# Reading a nanobody's interface with a PaaR repeat protein

The target, a bacterial PaaR repeat-containing protein: MPPAARIGDKISHLATGVTPGPPTGTIGPPGGQALPPGTPGGPLLGVSSVLIGGKPAAVVGTVCVCEKPPQHAVLLLTNRIVPAVPPPLRRVLIGGHQAARRGDATTCKAVVSTGATTVLIGG

The starting binder, a nanobody: QVQLQESGGGLVAAGGSLRLSCAASGNISSNYPVGWYRQAPGKERELVASIDGYGYTYYADSVKGRFTISRDNAKNTVYLAMASLKPEDTAVYYCAALEVDYSNYYIIIDLDYMYWGQGTQVTVSS

Backbone model:
């Protein structure tokens, strides 16, 4: 069962085959900037009412910042954790959204590469 | 099909200012992320600034505080205002746009299919 993902966990592109390379970015909003009010779409900032290892839980739809390769930074709020394929039969919901975990993909084809080892997410 | 037209490049003295424009054809107004990239001779193309459909912006550290990206929805145009220009800013500047459906955050996007302009030269003399 993969570890749960949180705001502040890392994303990586796959280096060889299915092995994550070095971190290319971070789950959460771009550092030091507030998101615009009324931003449409899913739970861009994660679920702050649920803390995992002291950090807000990440869910499908949570924004990620990817800076490597540099062209991925153009995505800004478009870069998000996406649902697994094939769809999970049973994934726990956090704040009404599928919980994110290590191994989940992002819009830019990165994968979540860290997580809270004390909290494992099935599905 | 989307086409991008850059303008506003040229020769300018160090400390000067220029404003680049990226005019888009088609219906890609406020919904598409747009990035300004630059490439100097012998160097890799780098992202300089970007703006997305939510109005959120990014600046590379080398230009932060000197460059400003903005969008004019009525003109379907993205601007890069460049101030306090340095010789190190000399490069060909490209705008690029990515078609995005913001109503569906389940989509993986292949950035190899960005639309690119032809580029505009910026030369900063000492």
């Amino acid at each position: 069962m993969p570890p749960a993902a949180r705001i502040g966990d890392k994303i990586s592109h796959l280096a060889t085959g299915v092995t994550p390379g070095p971190p290319t970015g971070t789950i959460g909003p771009p550092g030091g900037q507030a998101l615009p009010p009324g931003t449409p779409g899913g739970p861009l900032l994660g679920v702050s009412s649920v803390l995992i290892g002291g950090k807000p839980a990440a869910v499908v739809g949570t924004v990620c910042v990817c800076e490597k390769p540099p062209q991925h930074a153009v995505l800004l709020l478009t870069n998000r954790i996406v649902p697994a394929v094939p769809p999970p039969l049973r994934r726990v919901l956090i704040g009404g959204h599928q919980a994110a975990r290590r191994g989940d993909a992002t819009t830019c084809k990165a994968v979540v590469s860290t997580g809270a080892t004390t909290v494992l997410i099935g599905g | 099909q989307v086409q991008l037209q850059e303008s506003g490049g040229g020769l300018v003295a160090a400390g000067g200012s220029l404003r680049l424009s990226c005019a888009a054809s088609g219906n890609i107004s406020s919904n598409y992320p747009v990035g300004w990239y630059r490439q100097a001779p012998g160097k890799e193309r780098e992202l300089v600034a970007s703006i997305d459909g939510y109005g959120y912006t990014y600046y590379a550290d080398s230009v932060k505080g000197r460059f400003t990206i903005s969008r004019d929805n009525a003109k379907n145009t993205v601007y890069l205002a460049m101030a306090s220009l340095k010789p190190e800013d000399t490069a060909v500047y490209y705008c690029a746009a990515l078609e995005v459906d913001y109503s569906n955050y389940y989509i993986i996007i292949d950035l190899d299919y960005m639309y690119w302009g032809q580029g505009t030269q910026v030369t900063v003399s000492s």

All structures and changes in binding described here are computed predictions, not measurements. Numbering is sequential along each chain and follows no antibody scheme.

The site centres on target residues Gln71 to Arg80, a short helix and the loop after it. The binder's CDR2 loop lies against target Leu76 and Leu77. Its long CDR3 covers target His72, Val74 and Leu75 and reaches target Arg80, Val82 and Thr107 to Lys109. Each design is compared with the working design, the best so far, which is initially the starting binder.

## The middle of CDR3 and the CDR2 loop

Does Y105N compromise predicted binding relative to the working design?

Prediction: Yes, it does. Binder Tyr105 rests against target Arg80, whereas asparagine finds no lasting contact, probably because it is too short to replace the ring. The tyrosine stays.

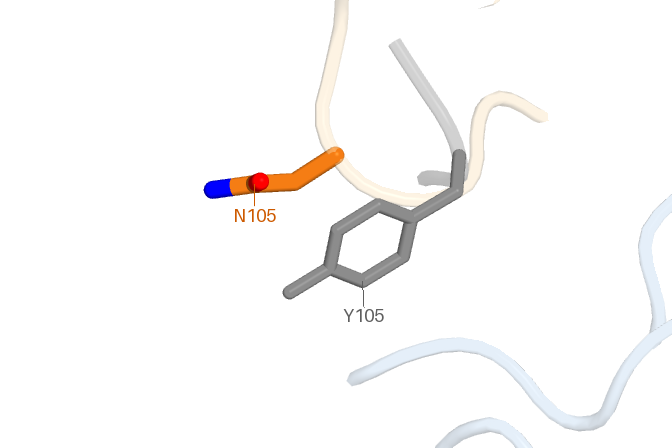
Y105N, with the old binder laid onto the new pose, the old side chain gray and the new one orange; target residues, blue in close-ups, are too distant to be drawn here. Each close-up shows one of several predicted models, with close polar atoms joined by dashes; the text follows the consensus of the predictions, so the two can differ.

What happens to modelled binding with V34L and Y58W?

Prediction: It is roughly unchanged. Binder position 34 only grazes target Val74 with either side chain. Binder Tyr58 packs against target Leu76, which the larger tryptophan merely brushes. Neither change is kept.

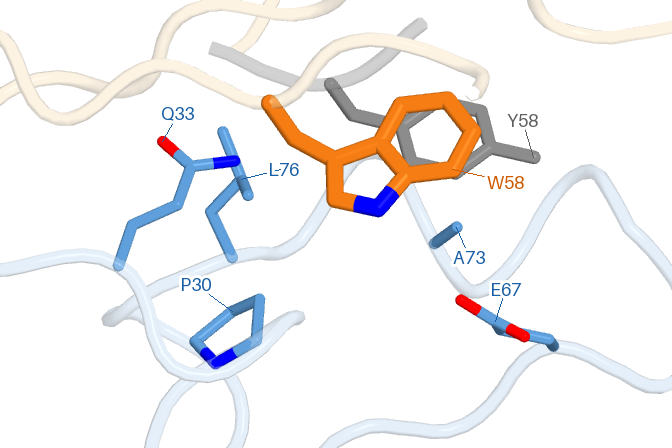
Y58W beside target Glu67, Ala73 and Leu76.

Are D52V, Y54Q and Y56M expected to improve recognition of the target?

Prediction: No, recognition worsens. Valine cannot make binder Asp52's hydrogen bond to the backbone of target Leu77. Replacing the two tyrosines removes hydrogen bonds to target Arg80 and the Pro30 backbone, and thins the packing. Any of these losses could contribute, and the changes are dropped.

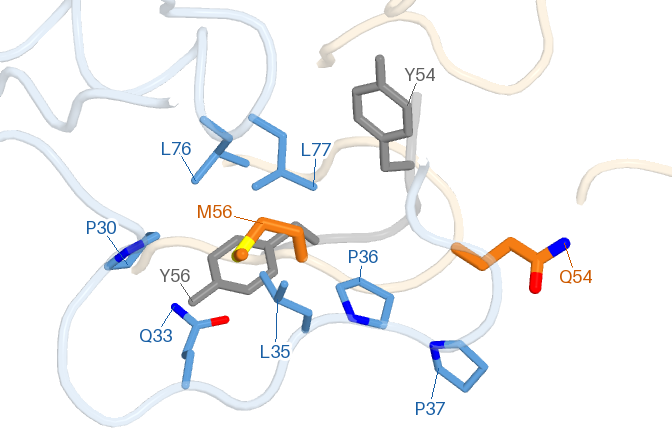
Y56M and Y54Q with target Pro30, Pro36 and Leu77.

Is the Y54F design predicted to bind more tightly or more loosely than the working design?

Prediction: Neither; it binds about as well. Phenylalanine loses the hydrogen bond to target Arg80 but still lies against target Pro40 and Leu77, suggesting that the hydroxyl is dispensable. The change is not adopted.

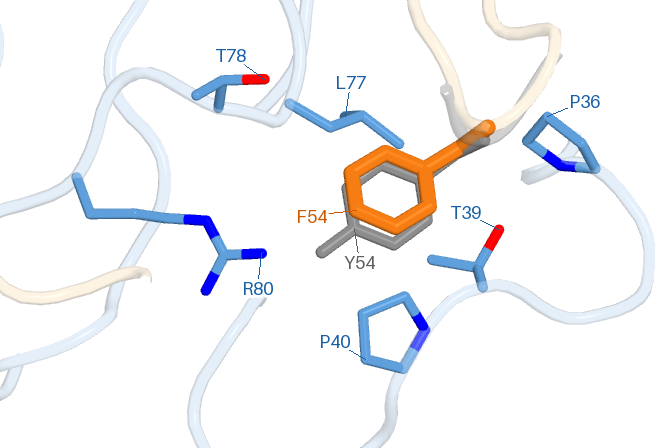
Y54F among target Pro40, Leu77 and Arg80.

Suppose I107F and I109V are present. Is the nanobody expected to become a poorer binder?

Prediction: No, about as good as before. Binder Phe107 gains packing against target Thr78, Arg80 and Thr107, and binder Val109 preserves a backbone hydrogen bond with target Thr107. Reduced packing by binder Tyr56 may offset the gains. The working design stands.

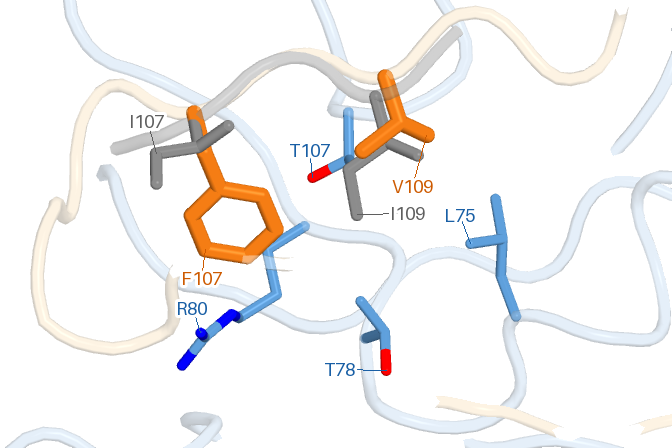
I109V and I107F with target Leu75, Thr78, Arg80 and Thr107.

Does Y105W favour or disfavour binding in the model?

Prediction: It favours binding. Tryptophan keeps the tyrosine's contact with target Arg80 and adds target Gly61 and Pro83. Its broader ring plausibly covers this patch better, even though binder Tyr54 loses its hydrogen bond to target Arg80. Y105W joins the working design.

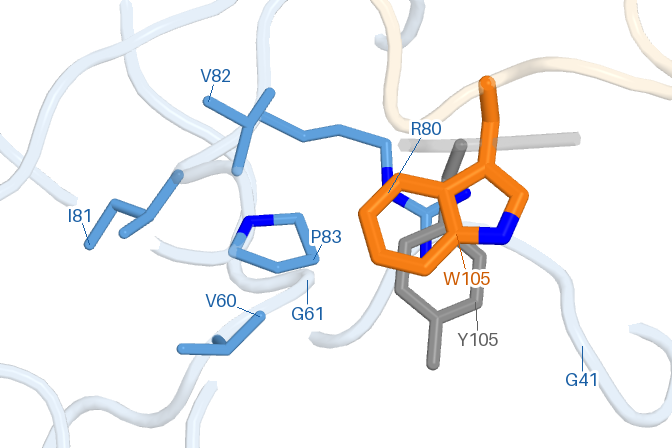
Y105W beside target Gly61, Arg80 and Pro83.

## CDR2 and the return arm of CDR3

Do I51V, D52R and L111M compromise predicted binding?

Prediction: Yes, severely. The model cannot place this binder reliably, so its new contacts are unknown. Arginine puts a long, positive side chain where binder Asp52 bonds to the target backbone, and methionine may disturb binder Leu111's fit against target His72, Leu75 and Cys108. No single change can be blamed, and none is kept.

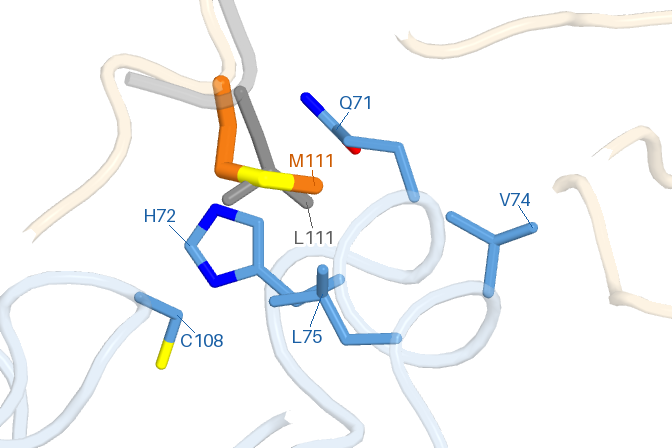
L111M with target His72, Leu75 and Cys108.

What happens to computed binding with Y54Q and M114Y?

Prediction: It gets much weaker. In the working design, binder Tyr54 touches target Pro43 and Leu77, and binder Met114 touches target Val74. Losing one ring and crowding in another could spoil both patches, but no trustworthy arrangement emerges to confirm this. Both changes are discarded.

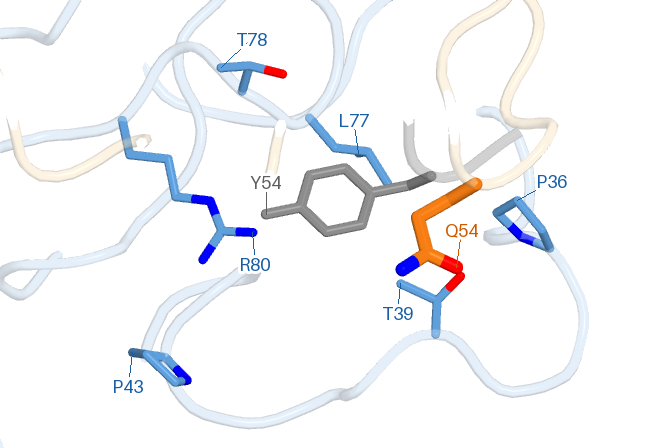
Y54Q near target Pro43, Leu77 and Arg80.

Do Y54F and Y106K confer better predicted recognition?

Prediction: No, recognition worsens. Binder Phe54 still meets target Leu77, but binder Lys106 gives up the tyrosine's packing against target Pro83, and binder Ile108 leaves target Val82 and Lys109. Since Y54F alone is neutral in the starting binder, suspicion falls on the lysine in this particular combination. Neither change is retained.

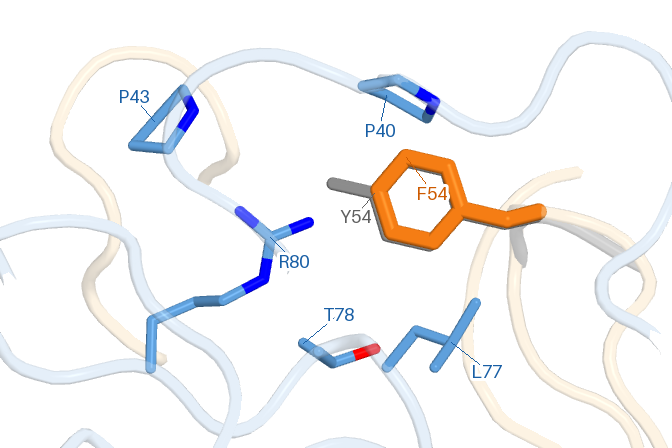
Y54F with target Pro40, Pro43 and Leu77.

Is the I109H design expected to bind more tightly or more loosely?

Prediction: More loosely. Binder Ile109 packs against target Thr107 and shares a backbone hydrogen bond with it, while histidine only skims that residue. The loss may matter here because no new contact makes up for it. The working design is unchanged.

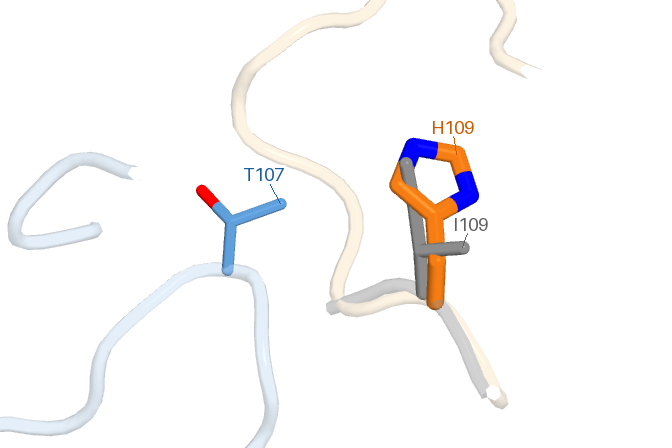
I109H beside target Thr107.

Suppose S50K and Y56L are present. Does the model make this a poorer binder?

Prediction: Yes, a far poorer one. The binder's small Ser50 sits against target Val74, where lysine may not fit. Leucine also lacks the ring and hydroxyl with which binder Tyr56 engages target Pro30, Leu76 and Leu77. With no dependable model of the complex, both explanations are tentative. The changes are set aside.

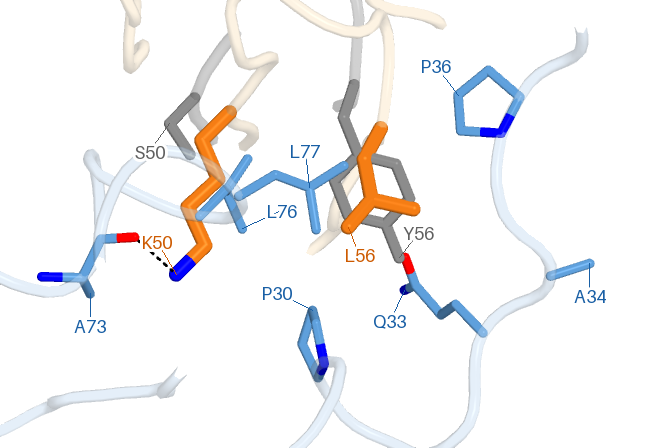
Y56L and S50K with target Pro30, Ala73, Leu76 and Leu77.

## CDR3 beside target Val82 and Thr107

Do I51K, V100L and I108Q favour or disfavour predicted binding?

Prediction: They do neither. Binder position 51 remains peripheral, and position 100 still touches target Thr78. Binder Gln108 trades packing against target Val82 for a hydrogen bond to the backbone of target Thr106, while binder Tyr102 lets go of target Thr78. Gains and losses seem to balance, and nothing is carried forward.

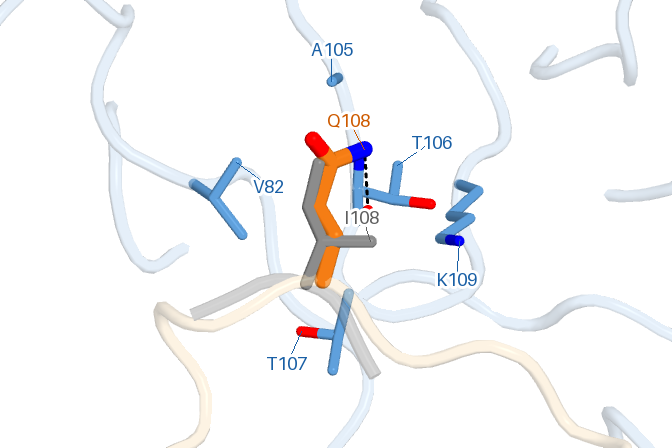
I108Q among target Val82, Thr106 and Lys109.

Do W105Y and I109Y compromise modelled binding?

Prediction: Yes, they do. The smaller ring at binder position 105 keeps target Pro83 but loses target Gly61 and Arg80. Binder Tyr109 has no stable partner, and the backbone bond with target Thr107 disappears. Undoing the helpful tryptophan probably contributes, and both changes are dropped.

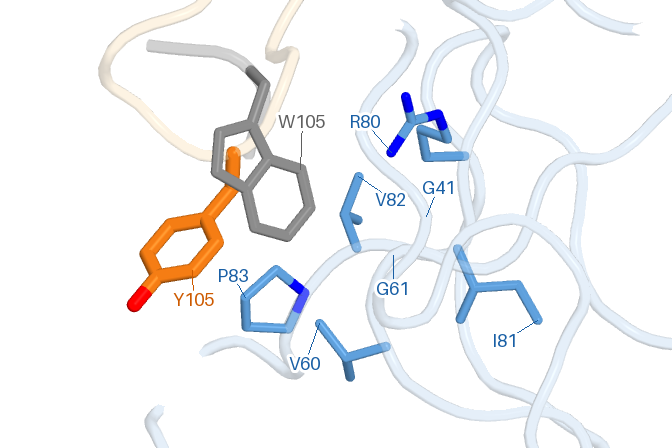
W105Y with target Gly61, Arg80 and Pro83.

What happens to predicted binding with L98Y, W105Y and I108P?

Prediction: It gets weaker. Binder Tyr98 loses the leucine's contact with target Leu75, and binder Tyr105 retains only target Arg80. Binder Pro108, which restricts the backbone, gives up target Val82 and Lys109. All three positions shed contacts, so their effects cannot be separated. The working design stands.

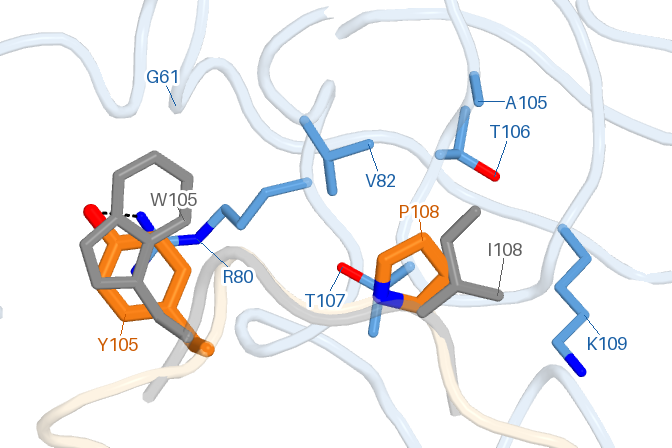
W105Y and I108P near target Arg80, Val82, Thr107 and Lys109.

Are Y106K and I109H together expected to improve recognition?

Prediction: Yes, recognition improves. Binder position 106 moves from target Pro83 to Val82, while binder His109 loses the hold on target Thr107. Elsewhere, binder Pro33 gains target Thr78, binder Tyr58 gains target Ala73, and binder Tyr54 bonds to target Arg80 again.

Each change appears earlier in a design with weaker predicted binding, and the local contacts do not explain the reversal. The pair may let the binder settle differently. Both enter the working design.

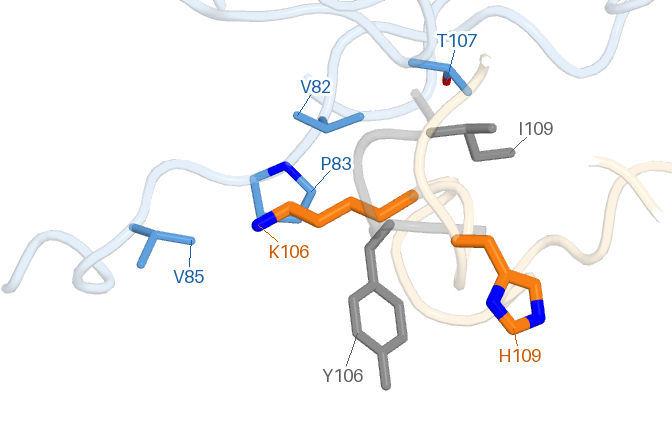
Y106K and I109H with target Val82, Pro83, Val85 and Thr107.

## Around the target's His72

Is a design with Y54F, K106Q and L111D predicted to bind more tightly or more loosely?

Prediction: More tightly. Binder Leu111 lies against target His72 and Cys108; its replacement, Asp111, hydrogen-bonds to target His13, touches target Pro69 and bonds through its backbone to target His72. A carboxylate plausibly suits these histidines, which can donate hydrogen bonds.

Binder Gln106 keeps target Val82 and adds a bond to the backbone of target Thr106. Binder Phe54 loses the bond to target Arg80 but rests on target Leu77 and Thr78. All three changes are carried forward, and none can claim the credit alone.

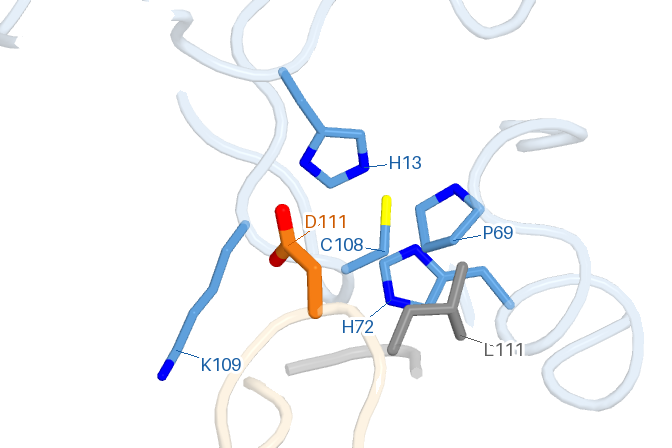
L111D, with the old binder laid onto the new pose, beside target His13, Pro69 and His72.

Suppose Y58G, I107Y and D112H are present. Is a poorer binder expected?

Prediction: Yes, a much poorer one. In the working design, binder Ile107 nestles among target His72, Leu75, Cys108 and Lys109, with backbone hydrogen bonds to target Thr107 and Lys109. Tyrosine, perhaps too bulky in this arrangement, keeps only target Leu75 and Cys108. Binder His112 loses a backbone bond to target Gln71, and binder Gly58 has no ring to cover target Leu76. The damage may be shared, and all three are rejected.

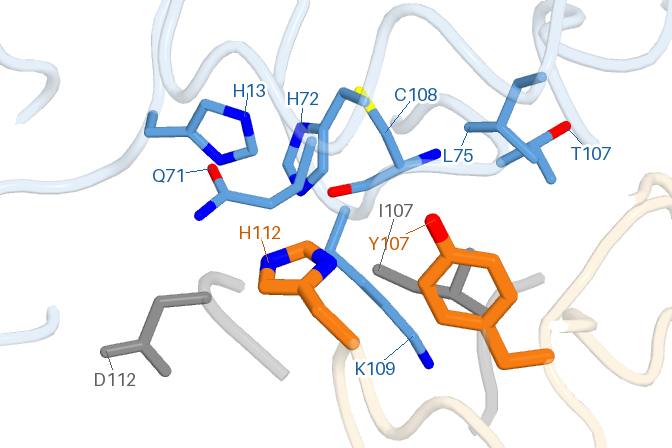
I107Y and D112H with target Gln71, His72, Leu75, Cys108 and Lys109.

Do T57S and L98M favour or disfavour computed binding?

Prediction: They do neither. Binder position 57 hardly reaches target Leu76 either way. Binder Met98 keeps the leucine's contacts with target His72 and Leu75 and exchanges target Val74 for Gln71, so it seems a comparable filler. Binder Asp111 loses its bond to target His13 without an evident net cost. Neither change is kept.

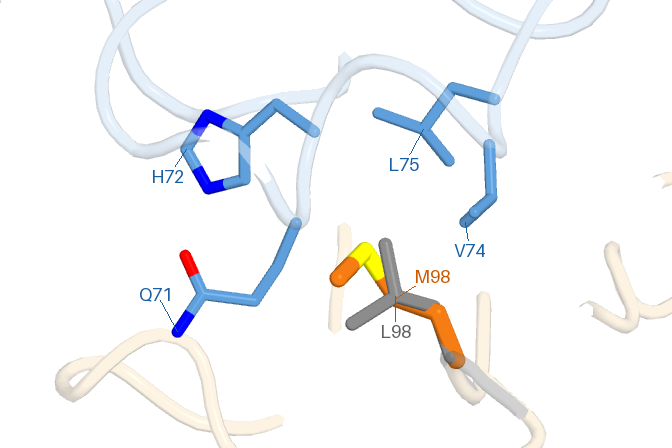
L98M among target Gln71, His72, Val74 and Leu75.

## The whole interface

The best design overall: QVQLQESGGGLVAAGGSLRLSCAASGNISSNYPVGWYRQAPGKERELVASIDGFGYTYYADSVKGRFTISRDNAKNTVYLAMASLKPEDTAVYYCAALEVDYSNWQIIHDDDYMYWGQGTQVTVSS

It differs from the start by Y54F, Y105W, Y106Q, I109H and L111D. Its predicted binding is far better, though the modelled interface is only moderately certain.

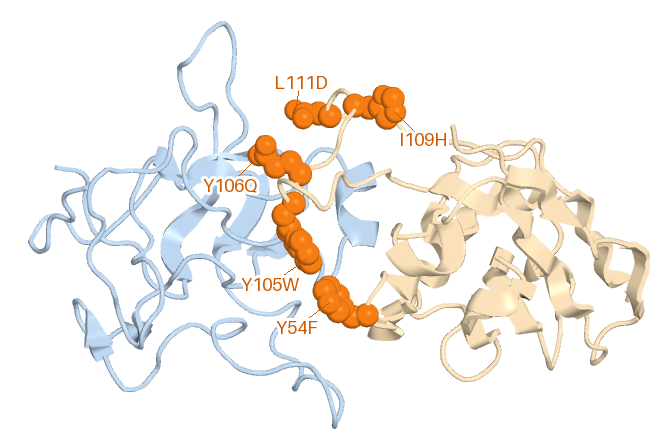
The whole final complex, with the target pale blue, the binder pale orange and the side chains that differ from the start as orange spheres.

## What this target wants from a binder

The predictions favour largely nonpolar cover for target Val74 to Leu77, supplied by binder Pro33, Leu47, Phe54, Tyr56, Tyr58, Leu98 and Met114. Alongside them sit the binder's small Ser50 and its Asp52, which bonds to the target backbone. Binder position 54 does well with a ring, with or without a hydroxyl, and position 98 accepts leucine or methionine.

In CDR3, the clearest single gain is tryptophan at 105, against target Arg80. The best model also has binder Ile107 beside target Leu75, its backbone paired with target Thr107. The polar binder residues Gln106 and Asp111 meet the target's Thr106 backbone and its histidines, respectively. These two are supported only in combination, as is binder His109, which is unfavourable alone.

The predictions argue against shrinking binder Trp105. On the less specific evidence of grouped changes, they also discourage long positive side chains at binder positions 50 and 52, removal of the CDR2 rings, and tyrosine at 98, at 114 or at a closely packed 107. Because a CDR3 change can fare differently in different company, each is best judged together with its neighbours.